# Fitting a nanobody to the strands and loops of a DUF1573 protein

Small and polar side chains give a binder little to grip, and covering a polar group costs energy unless something replaces the water around it. That is the problem at this site on a DUF1573 domain-containing protein from Flavobacteriales, where strands and loops present glycine, alanine, threonine and asparagine alongside a proline and a few charges.

The target sequence is: MKTLKISIFAAALGLMSFATLPTHNDPIVKTKTASAVAWKSETIEIGNIPQGTPKSVDFEFKNTGKTDVIITNVKASCGCTATDYTKTPIKPGQSGKVTATYNAANKGAFTKTVTVTTNAEETPKTLTIKGTVI

The starting nanobody is: QVQLQESGGGVVGPGGSLRLACAFSGRTDGIIFSAWFRQTPGEERDFVAAINWSGGSPSYGDFVEGRFTITRDNAKNTVNLQMNFLKPEDTADYYCAALDRITTSSEYDYWGQGTQVTVSS

In silico complex, binder last:
Amino acid sequence: MKTLKISIFAAALGLMSFATLPTHNDPIVKTKTASAVAWKSETIEIGNIPQGTPKSVDFEFKNTGKTDVIITNVKASCGCTATDYTKTPIKPGQSGKVTATYNAANKGAFTKTVTVTTNAEETPKTLTIKGTVI
Amino acid sequence: QVQLQESGGGVVGPGGSLRLACAFSGRTDGIIFSAWFRQTPGEERDFVAAINWSGGSPSYGDFVEGRFTITRDNAKNTVNLQMNFLKPEDTADYYCAALDRITTSSEYDYWGQGTQVTVSS
């Protein structure tokens, strides 16, 4: 982001400064723009699962932008959850996938998260799995 | 194909320690979790511990109560279970298991043959 204001006074009188128009800083509109990454669901309810029985769920998104989306990092909130994801660039109009596999080790209600970083969003996306280990 | 083989079982007195090892052979590049289960005759398998091959803190069954530690030795291609402060209730066949990322099964895909642990006075 560059804003340049220059005032120059020429020794020959009246040499006008050239200045970048100060009409506004770069058009940083602090509004929510539709994300190029459109998640089908950000929370998945797994239901009841037996203790020690792993459960996999898929989080899908569509690339609604005009350039490729690349998943650069996926991190689970605990070691109880393994992750996998689409490693190749997701072209405009195509879908990407993040898979979370929960090991179901501890009985009781659970809420676990997976944080996804892409080249298309500055803020990582938090995906949530919920359920009950019985 | 992945094959698992347990070792390190035996007989120990109450309060004693044993270290179990699960050796992996074959292609392991798809494995996401390894786990230990135990079973006494006539009962269902109990979950003991699981470790995520990508890192993070391991998971343990409630009965472990901090007494067991699961680790992975990448150089030796093993998953180990250090069992401390053993009780007679820990007497069982111990099985290692592994889950492949490709499976859609609700169970671990690969199982070892088991190793017996007996805790007696």

All structures and binding effects here are model predictions, so experiments might tell a different story. Residues are numbered sequentially along each chain, not by an antibody scheme. Each trial mutates the running best, and its mutations carry forward only if it ranks higher.

## 1. What happens with Leu99 to Lys and Thr103 to Ser?

The variant ranks better than the start and becomes the running best. In the binder's CDR3 loop, Lys99 lies against target Pro54 as leucine did, plausibly using the hydrocarbon part of its side chain. Binder position 103 has no lasting contact before or after, so the contacts leave the gain unexplained.

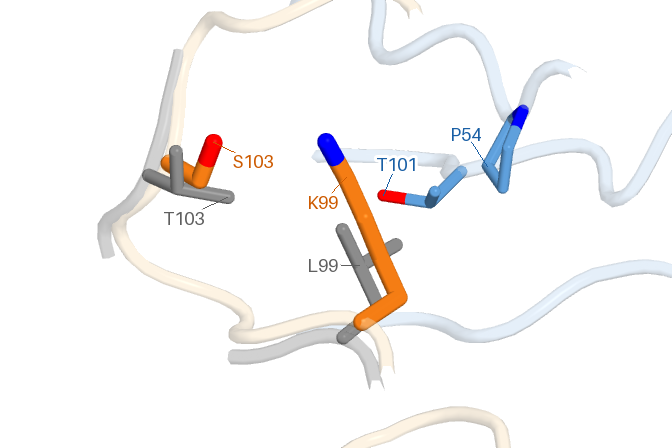
Leu99 to Lys and Thr103 to Ser, with old side chains in gray, new ones in orange, and target Pro54 and Thr101 in blue. In every panel, a dashed line is a polar contact in that particular model; the text follows the consensus of the predictions, so the two can differ.

## 2. How do Phe33 to Tyr and Ser59 to Asn fare?

Predicted binding is far weaker. In the running best, Phe33 of CDR1 rests against target Cys80, Thr81, Ala82, Thr101 and Asn103, while Ser59 of CDR2 hydrogen-bonds to that same asparagine. The variant cannot be placed reliably. An added hydroxyl may crowd the ring's site, or the longer residue at 59 may spoil the bond.

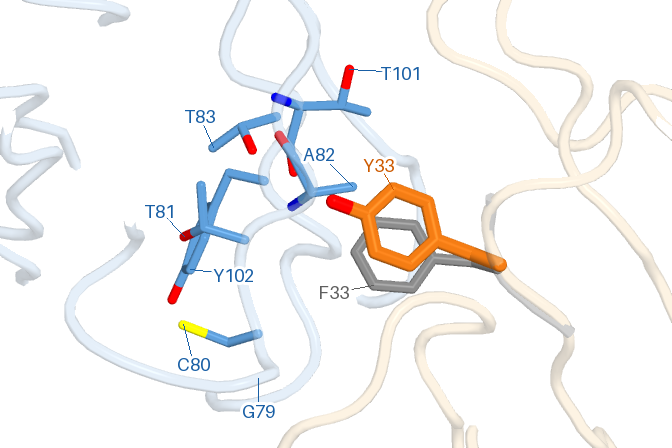
Phe33 to Tyr, laid onto the earlier pose beside target Cys80, Thr81, Ala82 and Thr101.

## 3. What comes of Gly56 to Asp and Ser57 to Gly?

This pair ranks far lower. Both CDR2 positions only graze target Gly79 beforehand, and Asp56 loses even that. Binder Phe33 and Phe47 gain contacts with target Tyr102 and Gly52, but hydrogen bonds vanish from binder Asn52 to the target's Thr81 backbone and from binder Ser59 to target Asn103. Moving a flexible glycine may reshape the loop.

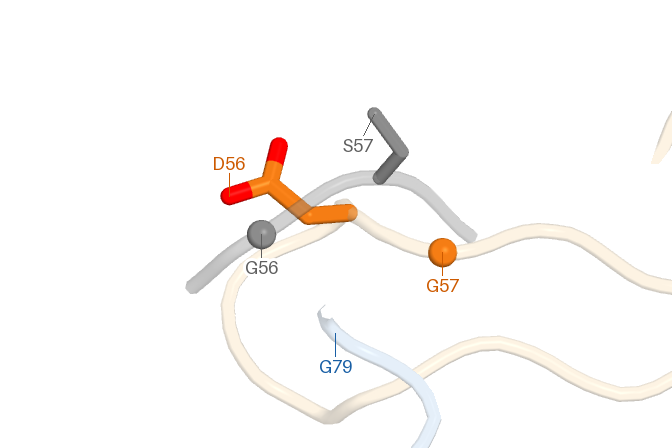
Gly56 to Asp and Ser57 to Gly, shown with target Gly79.

## 4. What do Ala50 to Val and Asn52 to Asp do?

Predicted affinity is lower. In CDR2, the larger Val50 makes fuller contact with target Asn103, but Asp52 loses asparagine's hydrogen bonds to the target backbone at Gly79 and Thr81, perhaps because a carboxylate cannot donate them. Binder Ser59 also loses its bond, and the salt bridge from binder Arg101 to target Asp84 becomes simple packing.

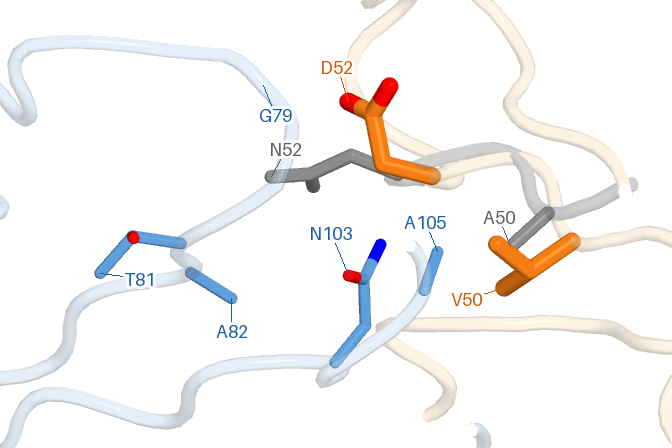
Ala50 to Val and Asn52 to Asp, with target Gly79, Thr81 and Asn103.

## 5. What about Ser54 to Ala and Gly55 to Asp?

This design is predicted to bind more tightly and takes over as the running best. In CDR2, position 54 still has no steady partner and position 55 still only brushes target Gly79. Binder Phe47 and Ser57 settle against target Gly52 and Gly79, although binder Asn52 loses its bond to target Thr81. The benefit may be indirect, through loop shape.

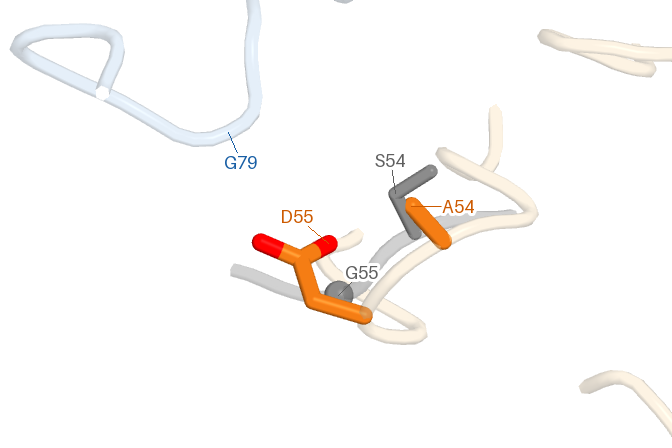
Ser54 to Ala and Gly55 to Asp, shown with target Gly79.

## 6. How do Asn52 to Ser and Arg101 to Trp compare?

They rank far worse. In CDR3, Trp101 spreads over target Thr83, Asp84 and Thr99 and hydrogen-bonds to the aspartate, but the salt bridge is gone. Binder Ser52 touches target Gly79 without the former backbone bond, and binder Ser57 and Ser59 lose their contacts. Broader packing apparently cannot repay these losses.

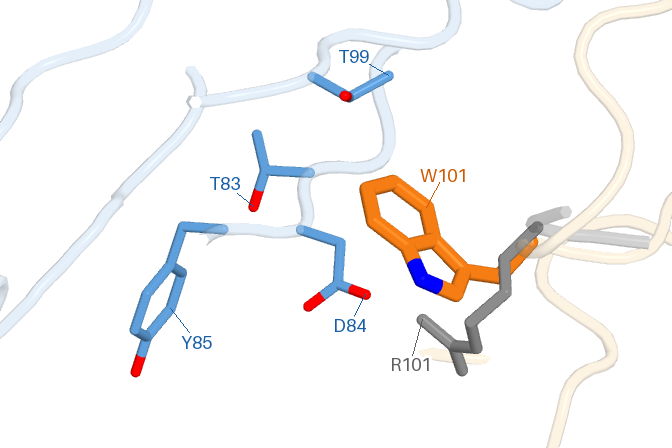
Arg101 to Trp beside target Thr83, Asp84 and Thr99.

## 7. What follows from Ile32 to Val and Ser57 to Ala?

Predicted affinity is much lower. Ile32 of CDR1 spans target Ala82 and Thr101, whereas valine, one carbon smaller, reaches only Ala82. Binder Ala57 keeps serine's contact with target Gly79. The shorter reach is a plausible cause, though the missing serine hydroxyl could also matter.

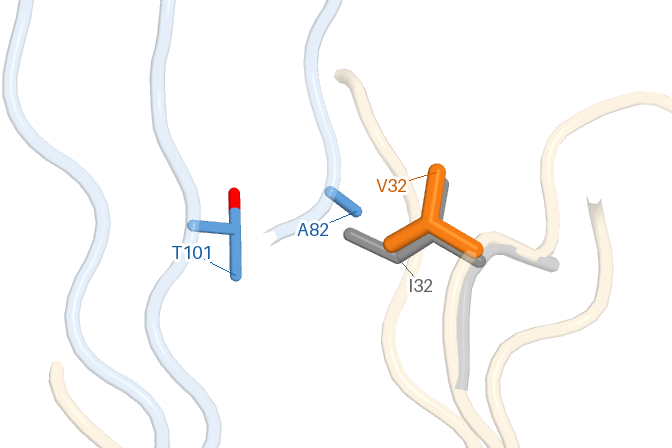
Ile32 to Val beside target Ala82 and Thr101.

## 8. What happens when Phe33 to Tyr joins Ser57 to Gly?

The design ranks far lower, and its pose is uncertain. The mutations alter the ring that sits on target Cys80 through Ala82 and remove the side chain beside target Gly79. Tyrosine has now fared badly with different partners, suggesting a poor fit, but Gly57 also appeared in an earlier setback.

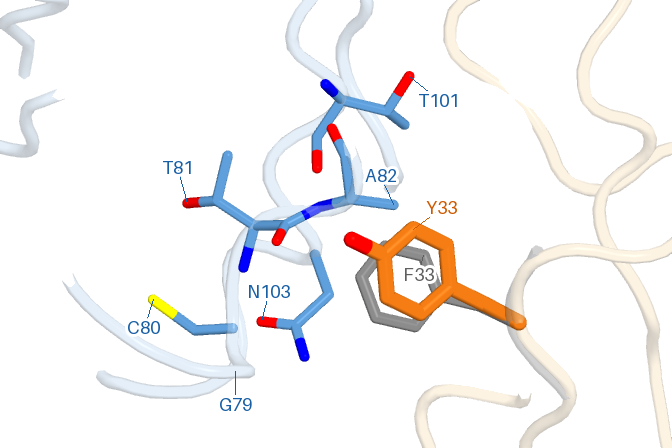
Phe33 to Tyr, overlaid on the earlier pose with target Cys80, Ala82, Thr101 and Asn103.

## 9. Where do Arg101 to Lys and Tyr108 to Lys lead?

They lead to far weaker predicted binding, with no dependable pose. Beforehand, these CDR3 residues pair with target Asp84 and lean on target Pro54, respectively. Lysine keeps the charge at 101 but lacks arginine's forked hydrogen-bonding group, and at 108 it offers proline no aromatic face. Either change could be responsible.

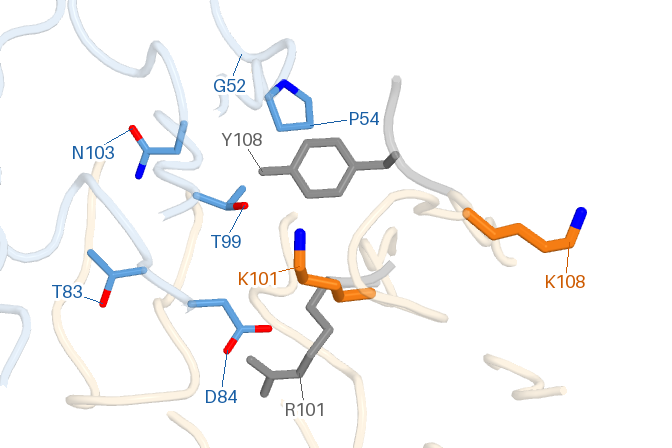
Arg101 to Lys and Tyr108 to Lys, laid onto the earlier pose with target Asp84 and Pro54.

## 10. What is the effect of Phe33 to Glu and Ser106 to Leu?

The variant ranks far worse and finds no clear placement. Binder Glu33 would bring a charge to the uncharged patch that phenylalanine covers, probably at a high cost in shed water. Ser106 of CDR3 only skims target Thr53, Pro54 and Lys55, where leucine's bulk might also interfere.

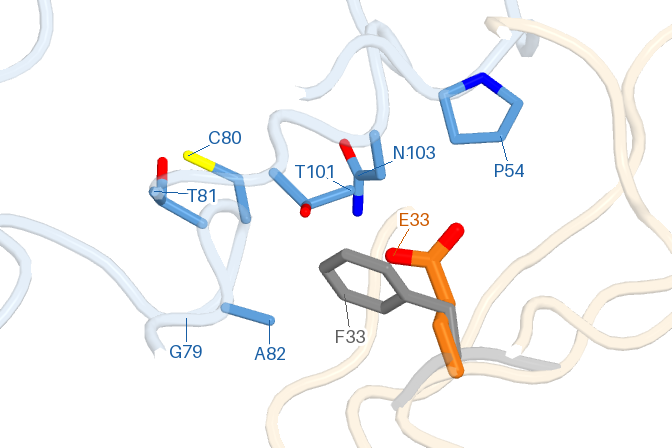
Phe33 to Glu, overlaid on the earlier pose near target Cys80, Thr81, Ala82 and Asn103.

## 11. How do Phe33 to Ser and Ser103 to Gln turn out?

The nanobody is predicted to bind far more weakly, and its new contacts cannot be trusted. In the running best, binder Ser103 only brushes target Ser56, while binder Phe33 is extensively engaged. Losing the ring therefore seems the likelier problem, since serine covers very little surface.

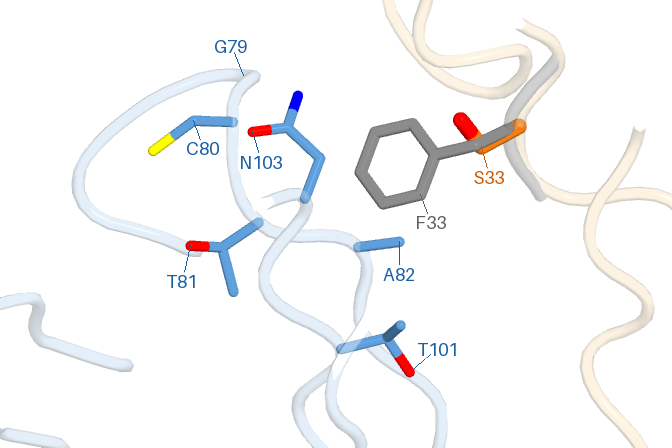
Phe33 to Ser, laid onto the earlier pose near target Cys80, Ala82 and Thr101.

## 12. What results from Ser59 to Pro and Ser106 to Arg?

The pair ranks lower. Binder Pro59 gives up the hydrogen bond to target Asn103, and binder Arg106 sits near target Lys55, where like charges probably repel. Binder Phe37 and Ser57 lose packing too. New contacts, including a backbone hydrogen bond from binder Gly61 to target Asn106, apparently do not compensate.

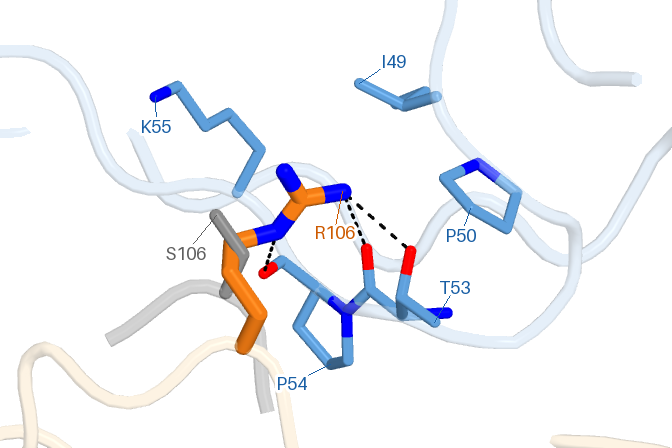
Ser106 to Arg beside target Thr53, Pro54 and Lys55.

## 13. What about Phe33 to Leu and Ser103 to Pro?

Predicted binding is weaker. Of the ring's target partners, Leu33 keeps only Asn103, and binder Pro103 loses a faint touch on target Ser56. Binder Ala50 and Glu107 gain contacts with target Asn103 and Thr53. The drop is milder than with the polar replacements at 33, possibly because leucine remains hydrophobic.

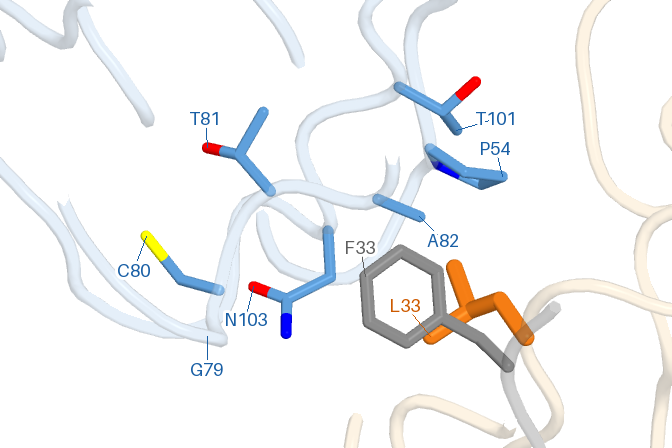
Phe33 to Leu, with target Cys80, Ala82, Thr101 and Asn103.

## 14. How do Phe33 to Asp and Arg101 to Lys fare together?

They rank far lower, leaving no reliable pose. A short, charged side chain replaces the ring on the patch around target Ala82, while lysine replaces the partner of target Asp84. Both interactions may suffer, and their shares cannot be separated.

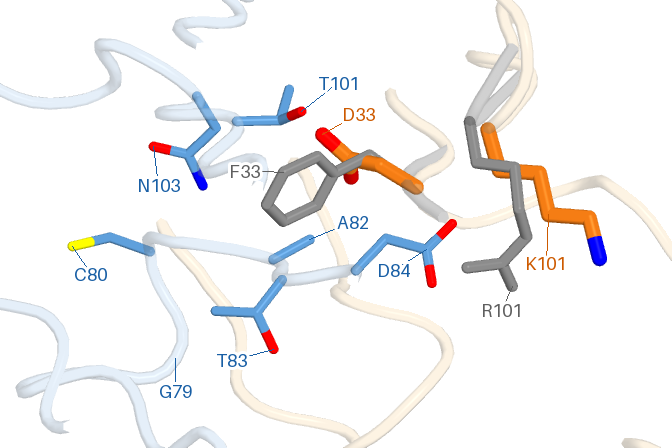
Phe33 to Asp and Arg101 to Lys, overlaid on the earlier pose with target Ala82, Asp84 and Thr101.

## 15. What do Ser103 to Asn and Tyr108 to Leu change?

Predicted affinity is far lower. Binder position 103 loses its glancing contact with target Ser56, while binder Leu108 still meets target Pro54. These small shifts do not explain so large a drop, although a flat ring may suit proline better than a branched chain does.

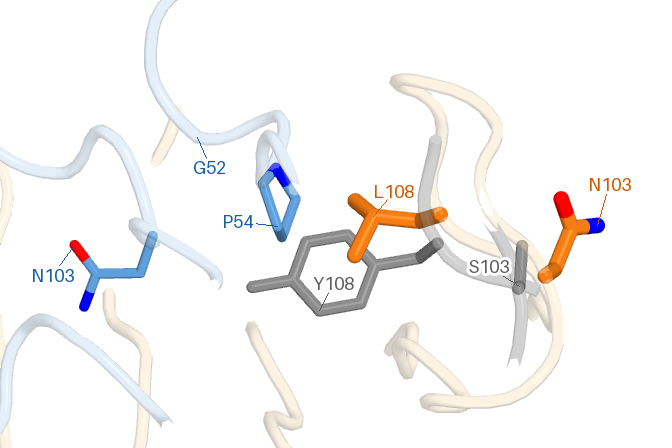
Ser103 to Asn and Tyr108 to Leu, with target Gly52, Pro54 and Asn103.

## 16. What comes of Ser34 to Ala and Ser105 to Arg?

The variant ranks higher and becomes the running best. Position 34 in CDR1 has no stable target contact either way, and position 105 in CDR3 continues to graze target Pro54. The contacts offer no explanation, though an effect on the nanobody's own packing or charge is possible.

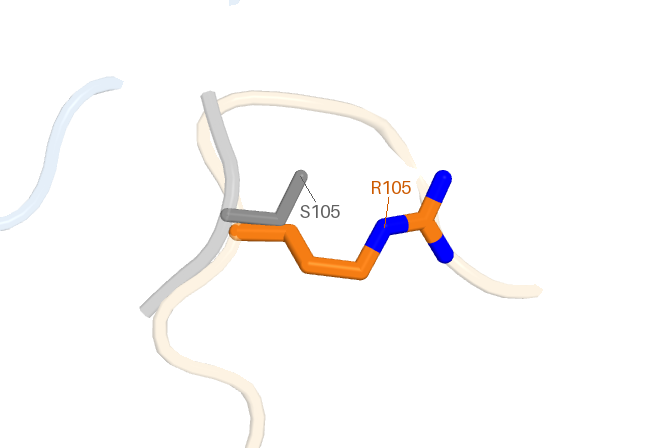
Ser105 to Arg, with no target residue close enough to be drawn.

## 17. What happens with Arg101 to Asn and Tyr108 to Phe?

The design is predicted to bind much more weakly. Short, neutral Asn101 hardly reaches target Asp84, while binder Phe108 stays against target Pro54. The lost salt bridge is the natural suspect, but a role for tyrosine's hydroxyl cannot be excluded.

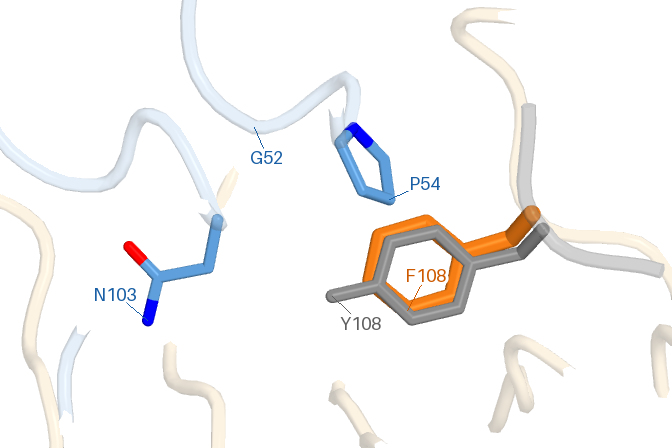
Tyr108 to Phe, with target Gly52, Pro54 and Asn103.

## What this target wants from a binder

The overall best is the design from trial 16, which ranks far better than the start. It carries Ser34 to Ala, Ser54 to Ala, Gly55 to Asp, Leu99 to Lys, Thr103 to Ser and Ser105 to Arg, and its interface is predicted with confidence.

Its sequence is: QVQLQESGGGVVGPGGSLRLACAFSGRTDGIIFAAWFRQTPGEERDFVAAINWADGSPSYGDFVEGRFTITRDNAKNTVNLQMNFLKPEDTADYYCAAKDRISTRSEYDYWGQGTQVTVSS

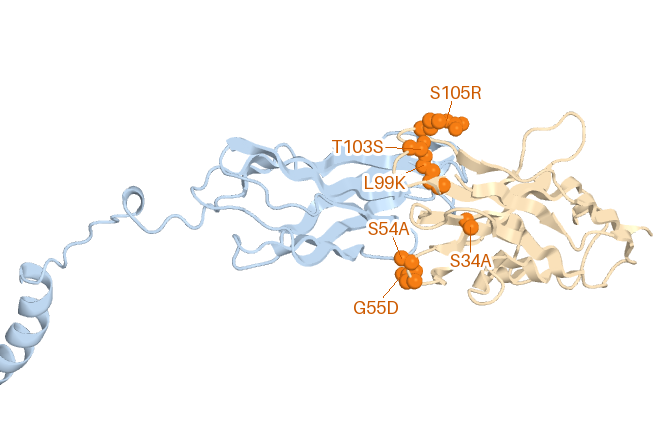
The final complex, with the target in pale blue, the binder in pale orange and side chains that differ from the start as orange spheres.

The predictions favor keeping the central contacts and varying their surroundings, although paired mutations make any single residue's role an inference. In CDR1, they favor hydrophobic Ile32 and Phe33 over the patch around target Ala82 and Thr101. In CDR2, they favor hydrogen bonds from Asn52 to the target's Gly79 backbone and from Ser59 to target Asn103, with small Ser57 alongside.

In CDR3, the preferred arrangement pairs Arg101 with target Asp84 and sets aromatic Tyr108 and long Lys99 against target Pro54. The binder's framework residues Phe37 and Phe47, never mutated here, cover the target loop around Gly52.

The predictions disfavor polar, charged or smaller replacements for binder Phe33, a shorter side chain at 32, substitutes for Arg101 or Tyr108, and positive charge beside target Lys55. The gains come mostly at binder positions with little direct contact, but even there, the favored changes preserve Ser59's hydrogen bond and Arg101's salt bridge.